# Mutational analysis of a minibinder against inorganic pyrophosphatase 1

The target was inorganic pyrophosphatase 1 from Pseudomonas syringae pv. tomato.

Target sequence: MSYSKIPAGKDLPNDIYVAIEIPANHAPIKYEIDKDTDCLFVDRFMATPMFYPANYGFIPNTLADDGDPLDVLVVTPYPVTPGSVIRARPVGILHMTDDGGGDAKVIAVPHDKLSQLYVDVKEYTDLPALLLEQIKHFFENYKDLEKGKWVKIEGWGNADAARAEIMKSVEAFKG

Starting binder sequence: YLEVVSRLFREAVRAAGSKDPEVRRAAIRVLRRVIRRLRRLARRNPDDPELRRELRRAIRRAVRVIYELVRAA

Computed backbone of the complex, before any changes:
Amino acid sequence: MSYSKIPAGKDLPNDIYVAIEIPANHAPIKYEIDKDTDCLFVDRFMATPMFYPANYGFIPNTLADDGDPLDVLVVTPYPVTPGSVIRARPVGILHMTDDGGGDAKVIAVPHDKLSQLYVDVKEYTDLPALLLEQIKHFFENYKDLEKGKWVKIEGWGNADAARAEIMKSVEAFKG
Amino acid sequence: YLEVVSRLFREAVRAAGSKDPEVRRAAIRVLRRVIRRLRRLARRNPDDPELRRELRRAIRRAVRVIYELVRAA
């Protein structure tokens, strides 16, 4: 029922839970789980006709730079139904700045118990190069038709950087 | 309300210099409460982009203070 009852992970920071808001390859509808009601809301219809390149969600019970839970992209063989909680492991992080300040997106793959397809992916650089370009391209451009909004990609970080960001966000939430 | 938030920020920054872990944890809890209230206010004012921008800046400042309080421990 409540996402606040879901731990940030089974074995942090290598083993995380991600509540999925937007499925991979989904039409540009920004779904968002409302933290007060735990309902999936339509936040807006995106102005750019760009599909999400991976499943997009957040780690429950974390506090990121923007005051929301830490965002994650989970690369999976199939789109994941919104509202699902997927067990994952981090492999990288994408740093960016937007009109609201600094931001980061953790890149993760399913936990090995959920899929054997990603067992050899230890770092984001083990993912297909075109997929990484698609993720970067998406975030660089997806706000282009919205007045006053912009995104600048600052660069990629490795799995250790992703794990550090996860622990920072967990500890900031716990206090 | 912005004046209240500003006062709480100053108190939390003062707490960042404290050696007492309980004072630091209390400051973090207050800041998380402030963040929740600022986010609620932003949601209730969708038609005021300047206010929403100011609230977003205030939220990020509060989060940075929390990070500093956690790191200093």

All structures were predicted and all outcomes were judged from a computed interface score; neither was measured.

## 1. Positions 59, 60 and 67

The variant carried leucine in place of Ile59, lysine in place of Arg60 and glutamate in place of Tyr67, all in helix 3. Ile59 had grazed target Asp66 and Gly67. Arg60 had rested against target Asp66 and Gly101 and hydrogen-bonded to the backbone of Gly100 and Gly102. Tyr67 had hydrogen-bonded to target Leu63 and Asp65 and lain against Asp65, Lys168 and Ala172.

It was inferior by the score, so the starting sequence remained the working design. The binder could not be placed reliably, leaving its new contacts unknown. Glutamate may have been repelled by target Asp65, and lysine offers fewer hydrogen bonds than arginine, but no mutation was isolated.

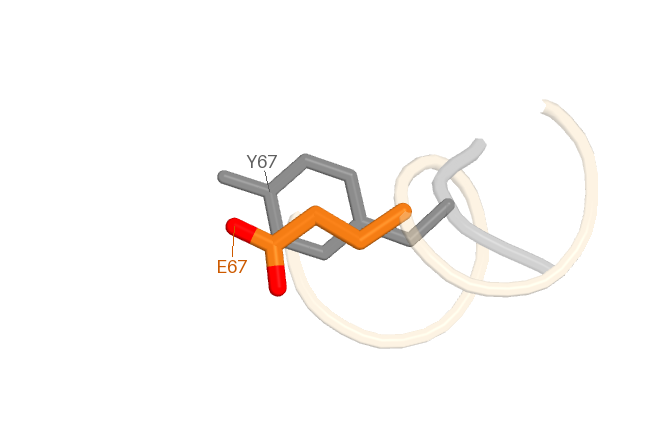
Glutamate (orange) in place of Tyr67 (gray), with the old binder overlaid on the new pose; target residues, blue in close-ups, were too distant to draw. The close-ups each come from a single predicted structure, whose polar contacts are dashed; some don't hold up in repeat predictions, and the text doesn't count them.

## 2. Positions 11, 32 and 46

Proline was introduced in place of Glu11 (helix 1), histidine in place of Arg32 (helix 2) and glutamate in place of Pro46 (a loop). Only Arg32 had engaged the target consistently, lying against Phe173 and hydrogen-bonding to the backbone of Phe173 and Lys174.

Expected to be a stronger binder, this variant became the working design. His32 stayed against target Phe173 and hydrogen-bonded to the Ala172 backbone. A compact ring may suit this helix end, although the other mutations could have contributed.

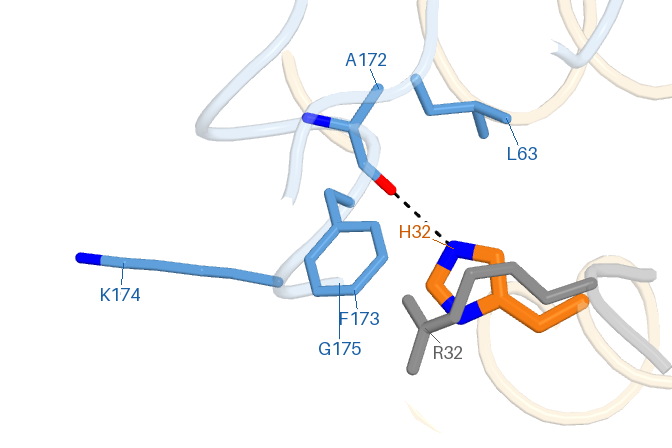
Histidine in place of Arg32, with target Leu63 and Ala172 to Gly175.

## 3. Positions 22 and 67

This variant had arginine in place of Glu22, a helix 2 residue without lasting contacts, and glutamine in place of Tyr67, which had touched target Leu63, Asp65, Lys168 and Ala172.

It was superior by the score, and both mutations were kept. Gln67 retained only a hydrogen bond to target Asp65, while binder Val70 gained contact with target Gly175. The aromatic ring thus appeared dispensable, and a smaller neutral donor may have let the helix settle differently, though Arg22 could also have mattered.

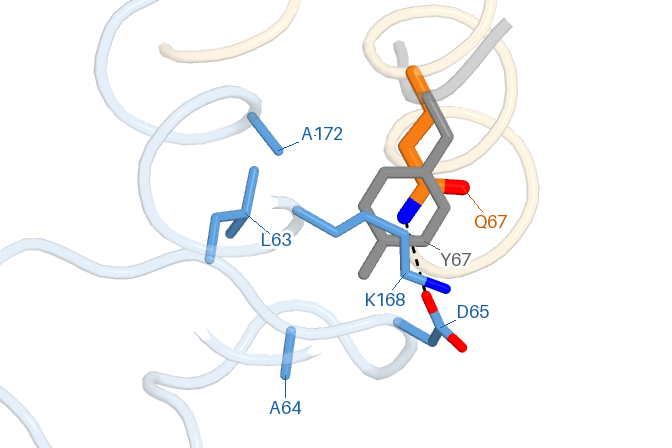
Glutamine in place of Tyr67, with target Leu63 to Asp65, Lys168 and Ala172.

## 4. Positions 49 and 56

Helix 3 received serine in place of Pro49 and methionine in place of Arg56. Neither original residue had consistently touched the target.

Stronger binding was predicted, and both were carried forward. Met56 lay against target Asp66 and Gly100, whereas Ser49 made no lasting contact. Binder Ile35 now met target Leu63 and Gly67, Glu46 paired with target Lys149, and Arg43 lost its salt bridge to target Asp36. Added packing was a plausible cause, though not separable from the removal of proline.

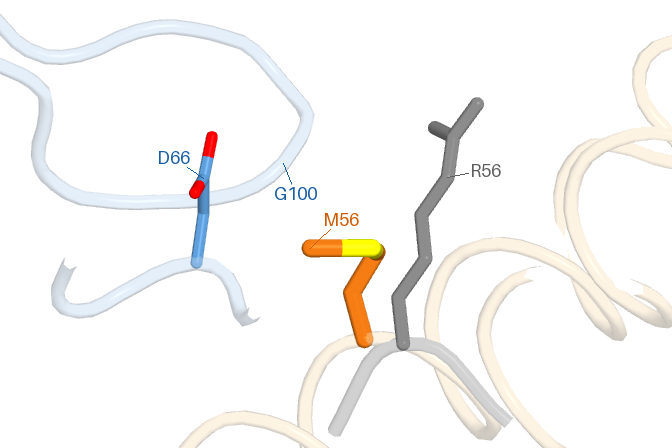
Methionine in place of Arg56, with target Asp66 and Gly100.

## 5. Positions 67 and 73

The mutations were arginine in place of Gln67, which had hydrogen-bonded to target Asp65, and glutamine in place of the terminal Ala73, which had no regular partner.

The score was essentially unchanged, and neither was kept. Arg67 formed salt bridges with target Asp65 and Glu165 and leaned on Lys168, while Gln73 brushed target Gly175. Other contacts appeared too, but binder Arg71 approached the like-charged target Lys168 and Glu46 lost target Lys149, possibly offsetting the gains.

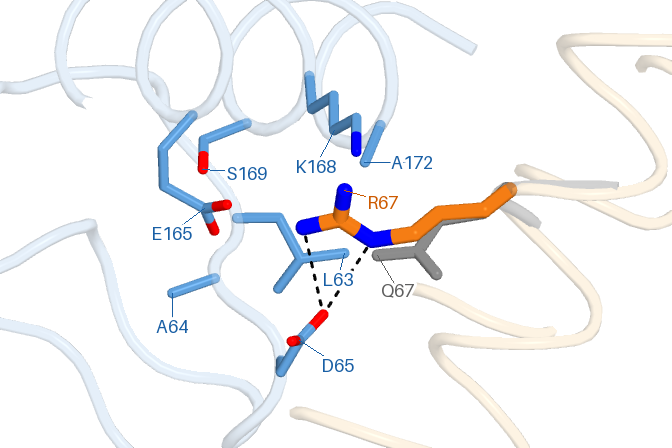
Arginine in place of Gln67, with target residues including Asp65, Glu165 and Lys168.

## 6. Positions 36, 52 and 59

The variant combined tyrosine in place of Arg36 (helix 2), tyrosine in place of Arg52 (helix 3) and threonine in place of Ile59. The arginines had formed salt bridges with target Asp36 and Asp99, respectively, and Ile59 had grazed target Asp66 and Gly67.

Superior by the score, it became the working design. Tyr36 rested on target Lys35 and hydrogen-bonded to Asp36, Tyr52 covered target Asp99 and Gly100, and Thr59 kept the same marginal contacts. Ring packing may have been worth more than salt bridges, which are often weak when exposed, but individual contributions were unresolved.

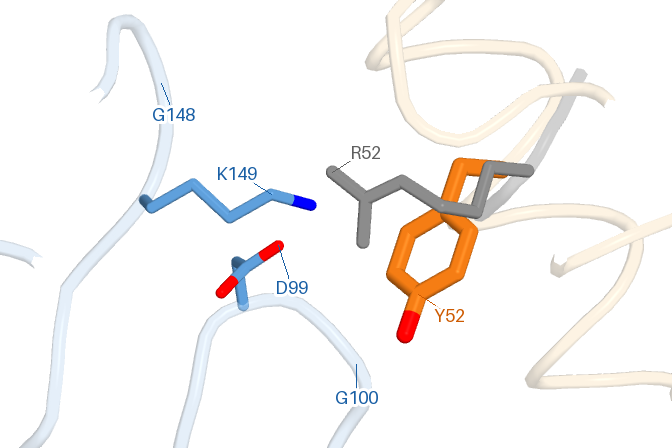
Tyrosine in place of Arg52, with target Asp99, Gly100, Gly148 and Lys149.

## 7. Positions 4 and 9

Helix 1 received glutamine in place of Val4 and leucine in place of Phe9, both outside the interface.

Predicted binding was comparable, and the working design stood. Neither new residue reached the target. Binder Glu46, Tyr52 and Met56 lost contact with target Arg44, Asp99 and Gly100, respectively, apparently at little cost.

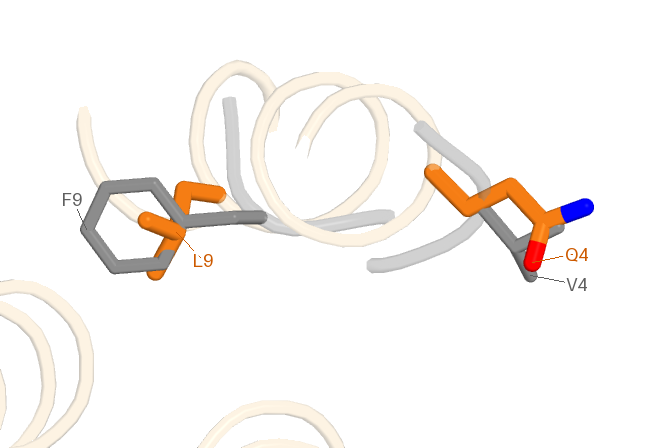
Glutamine in place of Val4 and leucine in place of Phe9, with no target residue near enough to draw.

## 8. Position 43

The sole mutation was lysine in place of Arg43 in helix 2. The arginine had paired with target Asp68 while lying near the like-charged Lys35.

The variant was slightly superior by the score and was adopted. Lys43 formed salt bridges with target Glu32 and Asp43 instead. Lysine probably fitted these acidic strand residues better, although nearby target Lys30 and Arg44 may have limited the benefit.

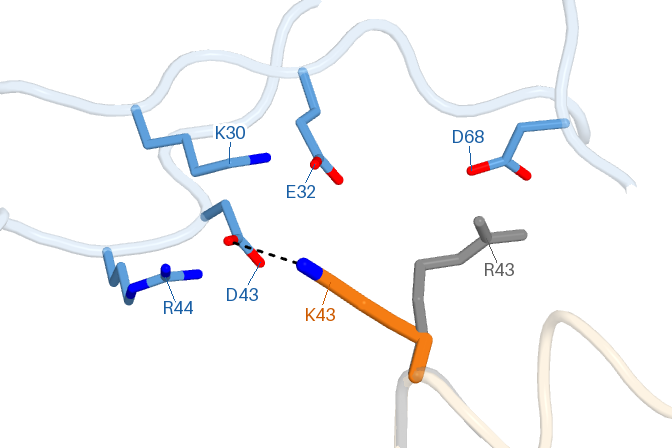
Lysine in place of Arg43, with target Lys30, Glu32, Asp43, Arg44 and Asp68.

## 9. Position 49

Histidine was tested in place of Ser49, which had no persistent target partner.

Expected binding was about the same, so serine stayed. His49 hydrogen-bonded to the backbone of target Lys147 and touched Gly148. Binder Glu46 regained target Lys149, while Val63 lost target Leu63. The added peripheral contacts seemed to offer no net advantage.

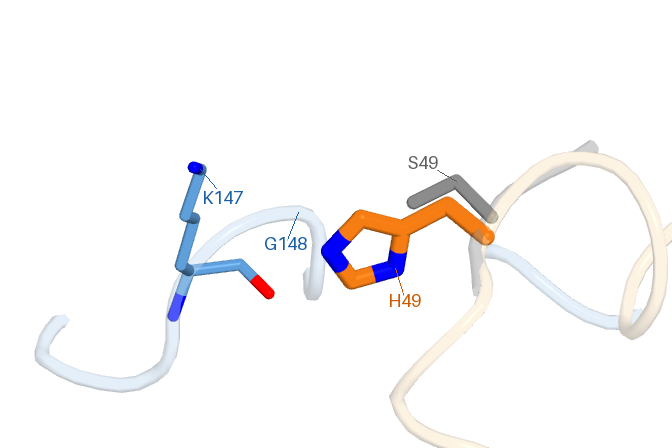
Histidine in place of Ser49, with target Lys147 and Gly148.

## 10. Position 13

This variant had arginine in place of Val13, a helix 1 residue off the binding surface.

It was equivalent by the score and was not retained. Arg13 also found no partner. Binder Arg39 and Tyr52 lost packing against target Asp68 and Gly100, respectively, without evident penalty.

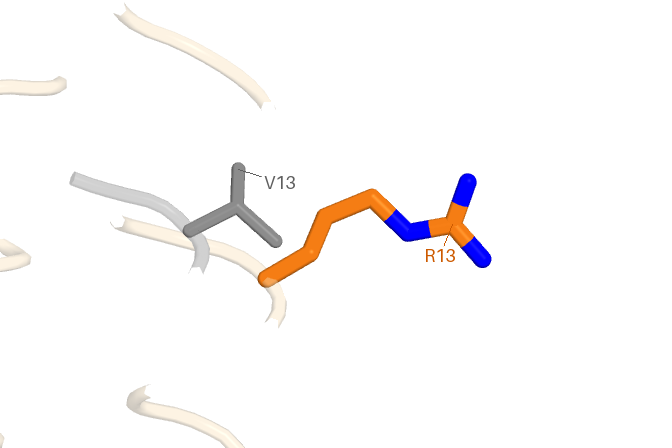
Arginine in place of Val13, with no target residue in drawing range.

## 11. Positions 25 and 61

Glutamine was introduced in place of both Arg25 (helix 2) and Arg61 (helix 3), neither of which had steadily engaged the target.

The score hardly moved, and the working design was unchanged. Gln25 only skimmed target Lys174 and Gly175, and Gln61 stayed free, which probably explained the small effect despite some lost packing at binder Arg39 and Val63.

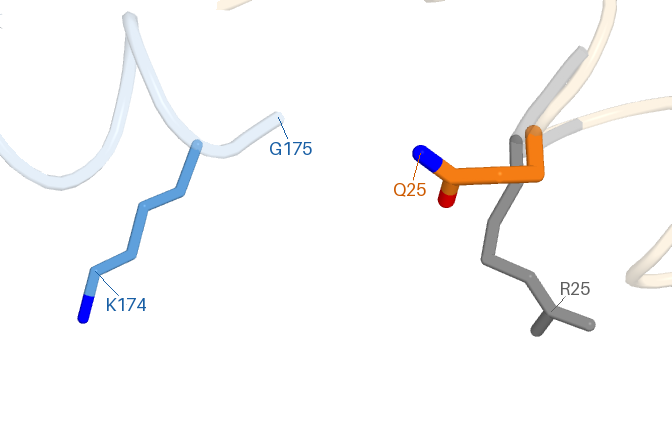
Glutamine in place of Arg25, with target Lys174 and Gly175.

## 12. Positions 35 and 60

The variant carried threonine in place of Ile35 (helix 2) and leucine in place of Arg60. Ile35 had rested on target Leu63 and Gly67. Arg60 had lain along target Asp66, Gly101 and Gly102, hydrogen-bonding to the backbone of Gly100 and Gly102.

It was expected to be a weaker binder and was discarded. Thr35 scarcely reached the former partners, and Leu60 kept only target Asp66. Among other shifts, binder Met56 lost target Asp66. A leucine side chain cannot donate hydrogen bonds to the glycine loop, a likely cost, though reduced packing at position 35 could have added to it.

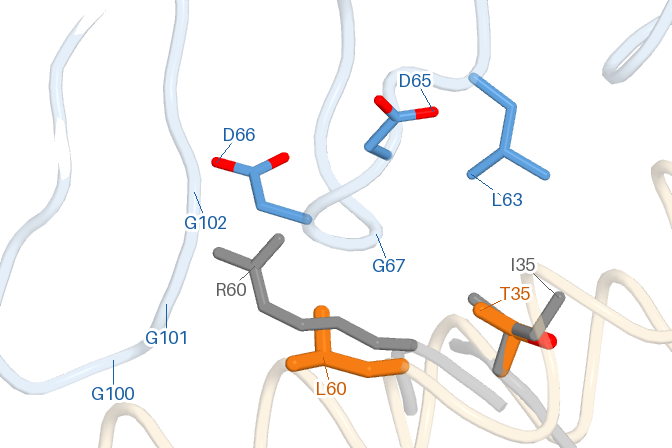
Leucine in place of Arg60 and threonine in place of Ile35, with target Leu63, Asp65 to Gly67 and Gly100 to Gly102.

## 13. Positions 6 and 56

The mutations were glutamate in place of Ser6, a noncontacting helix 1 residue, and arginine in place of Met56, which had lain against target Asp66.

This variant was far inferior by the score, and neither mutation was kept. Glu6 stayed off the target, and Arg56 formed a salt bridge with target Asp66. However, binder Arg39 lost its hydrogen bond to that residue's backbone, Ile35 lost target Leu63, and Tyr36 shifted its packing from target Lys35 to Asp36. Arginine may have disturbed the seating of helix 2, consistent with variant 4, although an effect of Glu6 was not excluded.

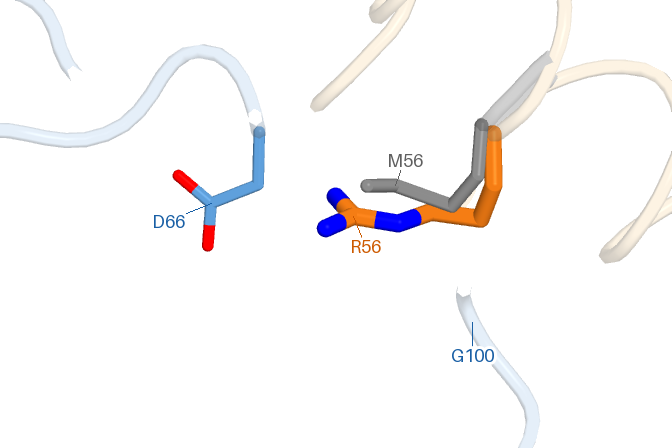
Arginine in place of Met56, with target Asp66 and Gly100.

## 14. Positions 8, 25 and 35

Isoleucine in place of Leu8 (helix 1) was combined with glutamine in place of Arg25 and valine in place of Ile35. Only Ile35 had regular target partners, Leu63 and Gly67.

Similar binding was predicted, and the working design stood. Val35 touched those partners only lightly, Gln25 brushed target Gly175, and Ile8 made no lasting contact. Looser packing at position 35 thus seemed tolerable, pointing toward Arg60 as the larger loss in variant 12.

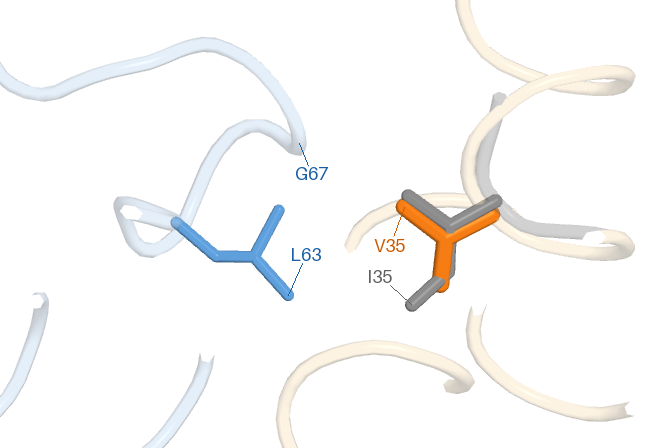
Valine in place of Ile35, with target Leu63 and Gly67.

## 15. Positions 57 and 61

Helix 3 received alanine in place of both Arg57 and Arg61, which had lacked persistent target contacts.

The variant was about level by the score and was set aside. Neither alanine engaged the target, and binder Ile35, Arg39 and Val63 lost some packing. These positive charges apparently contributed little, despite the nearby acidic loops.

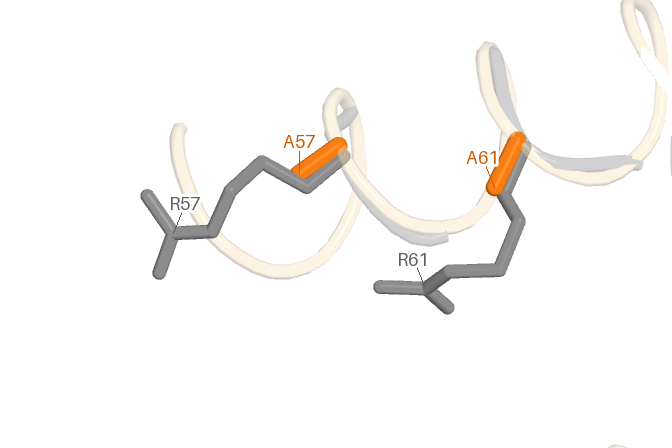
Alanine in place of Arg57 and Arg61, with no target residue close enough to show.

## 16. Position 25

Glutamine in place of Arg25, which had no steady target partner, was examined alone.

Predicted binding was essentially unaltered, so arginine remained. Gln25 merely grazed target Gly175, suggesting that this mutation was neutral in itself.

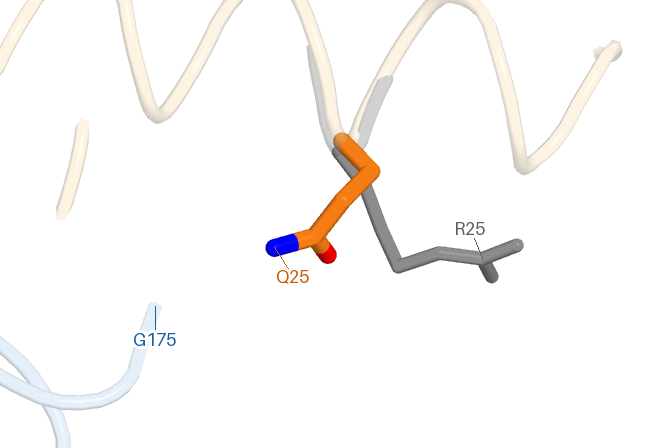
Glutamine in place of Arg25, with target Gly175.

## 17. Positions 13, 25 and 61

This variant joined arginine in place of Val13 with glutamine in place of both Arg25 and Arg61. None of the original residues had consistently met the target.

It was comparable by the score and was not adopted. Only Gln25 reached the target, hydrogen-bonding to the Gly175 backbone, while binder Tyr36 and Arg39 lost packing against target Lys35 and Asp68, respectively. A bond to a potentially mobile chain end may have been worth little.

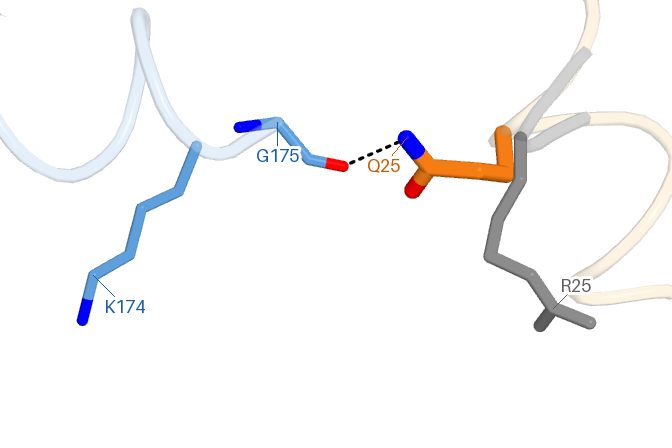
Glutamine in place of Arg25, with target Lys174 and Gly175.

## Final design and preferences of the target

The best design was variant 8, which also carried the mutations of variants 2, 3, 4 and 6. It was far superior to the start by the score, and its interface was predicted with confidence.

Final sequence: YLEVVSRLFRPAVRAAGSKDPRVRRAAIRVLHRVIYRLRRLAKRNEDDSELYRELMRATRRAVRVIQELVRAA

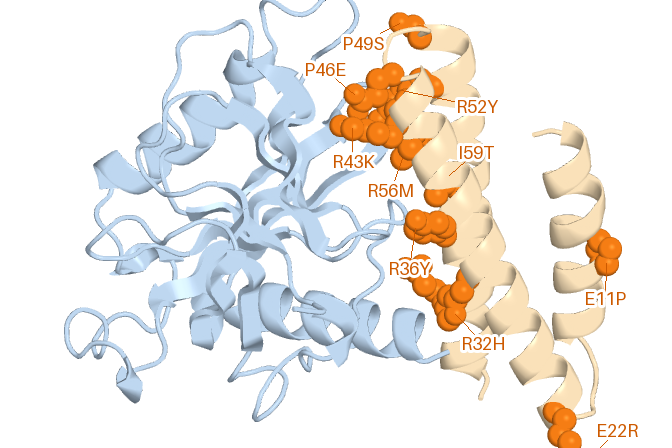
The final complex, with the target pale blue, the binder pale orange and side chains differing from the start as orange spheres.

The predictions favored an interface built from helices 2 and 3 around the target's acidic, glycine-containing loops, Leu63 to Asp68 and Asp99 to Gly102. There, binder Arg39 and Arg60 supplied hydrogen bonds to backbone, while uncharged Ile35, Tyr52, Met56 and Val63 supplied packing. Position 67 suited a hydrogen-bond donor for target Asp65, with glutamine and arginine faring similarly.

On one flank, binder Tyr36 and Arg40 engaged target Asp34 to Asp36, lysine was slightly preferred at position 43, and Glu46 paired with target Arg44. On the other, binder His32 and the nonpolar Ile28, Ile66 and Val70 covered target Glu171 to Gly175. Of the retained mutations, only Lys43 was tested alone.

The predictions disfavored variants that replaced Arg60, restored arginine at position 56 or put glutamate at position 67, although each carried other mutations. Changes confined to noncontacting positions brought no gain. New salt bridges did not reliably help, and the predictions argued against acquiring them at the expense of packing and backbone hydrogen bonds.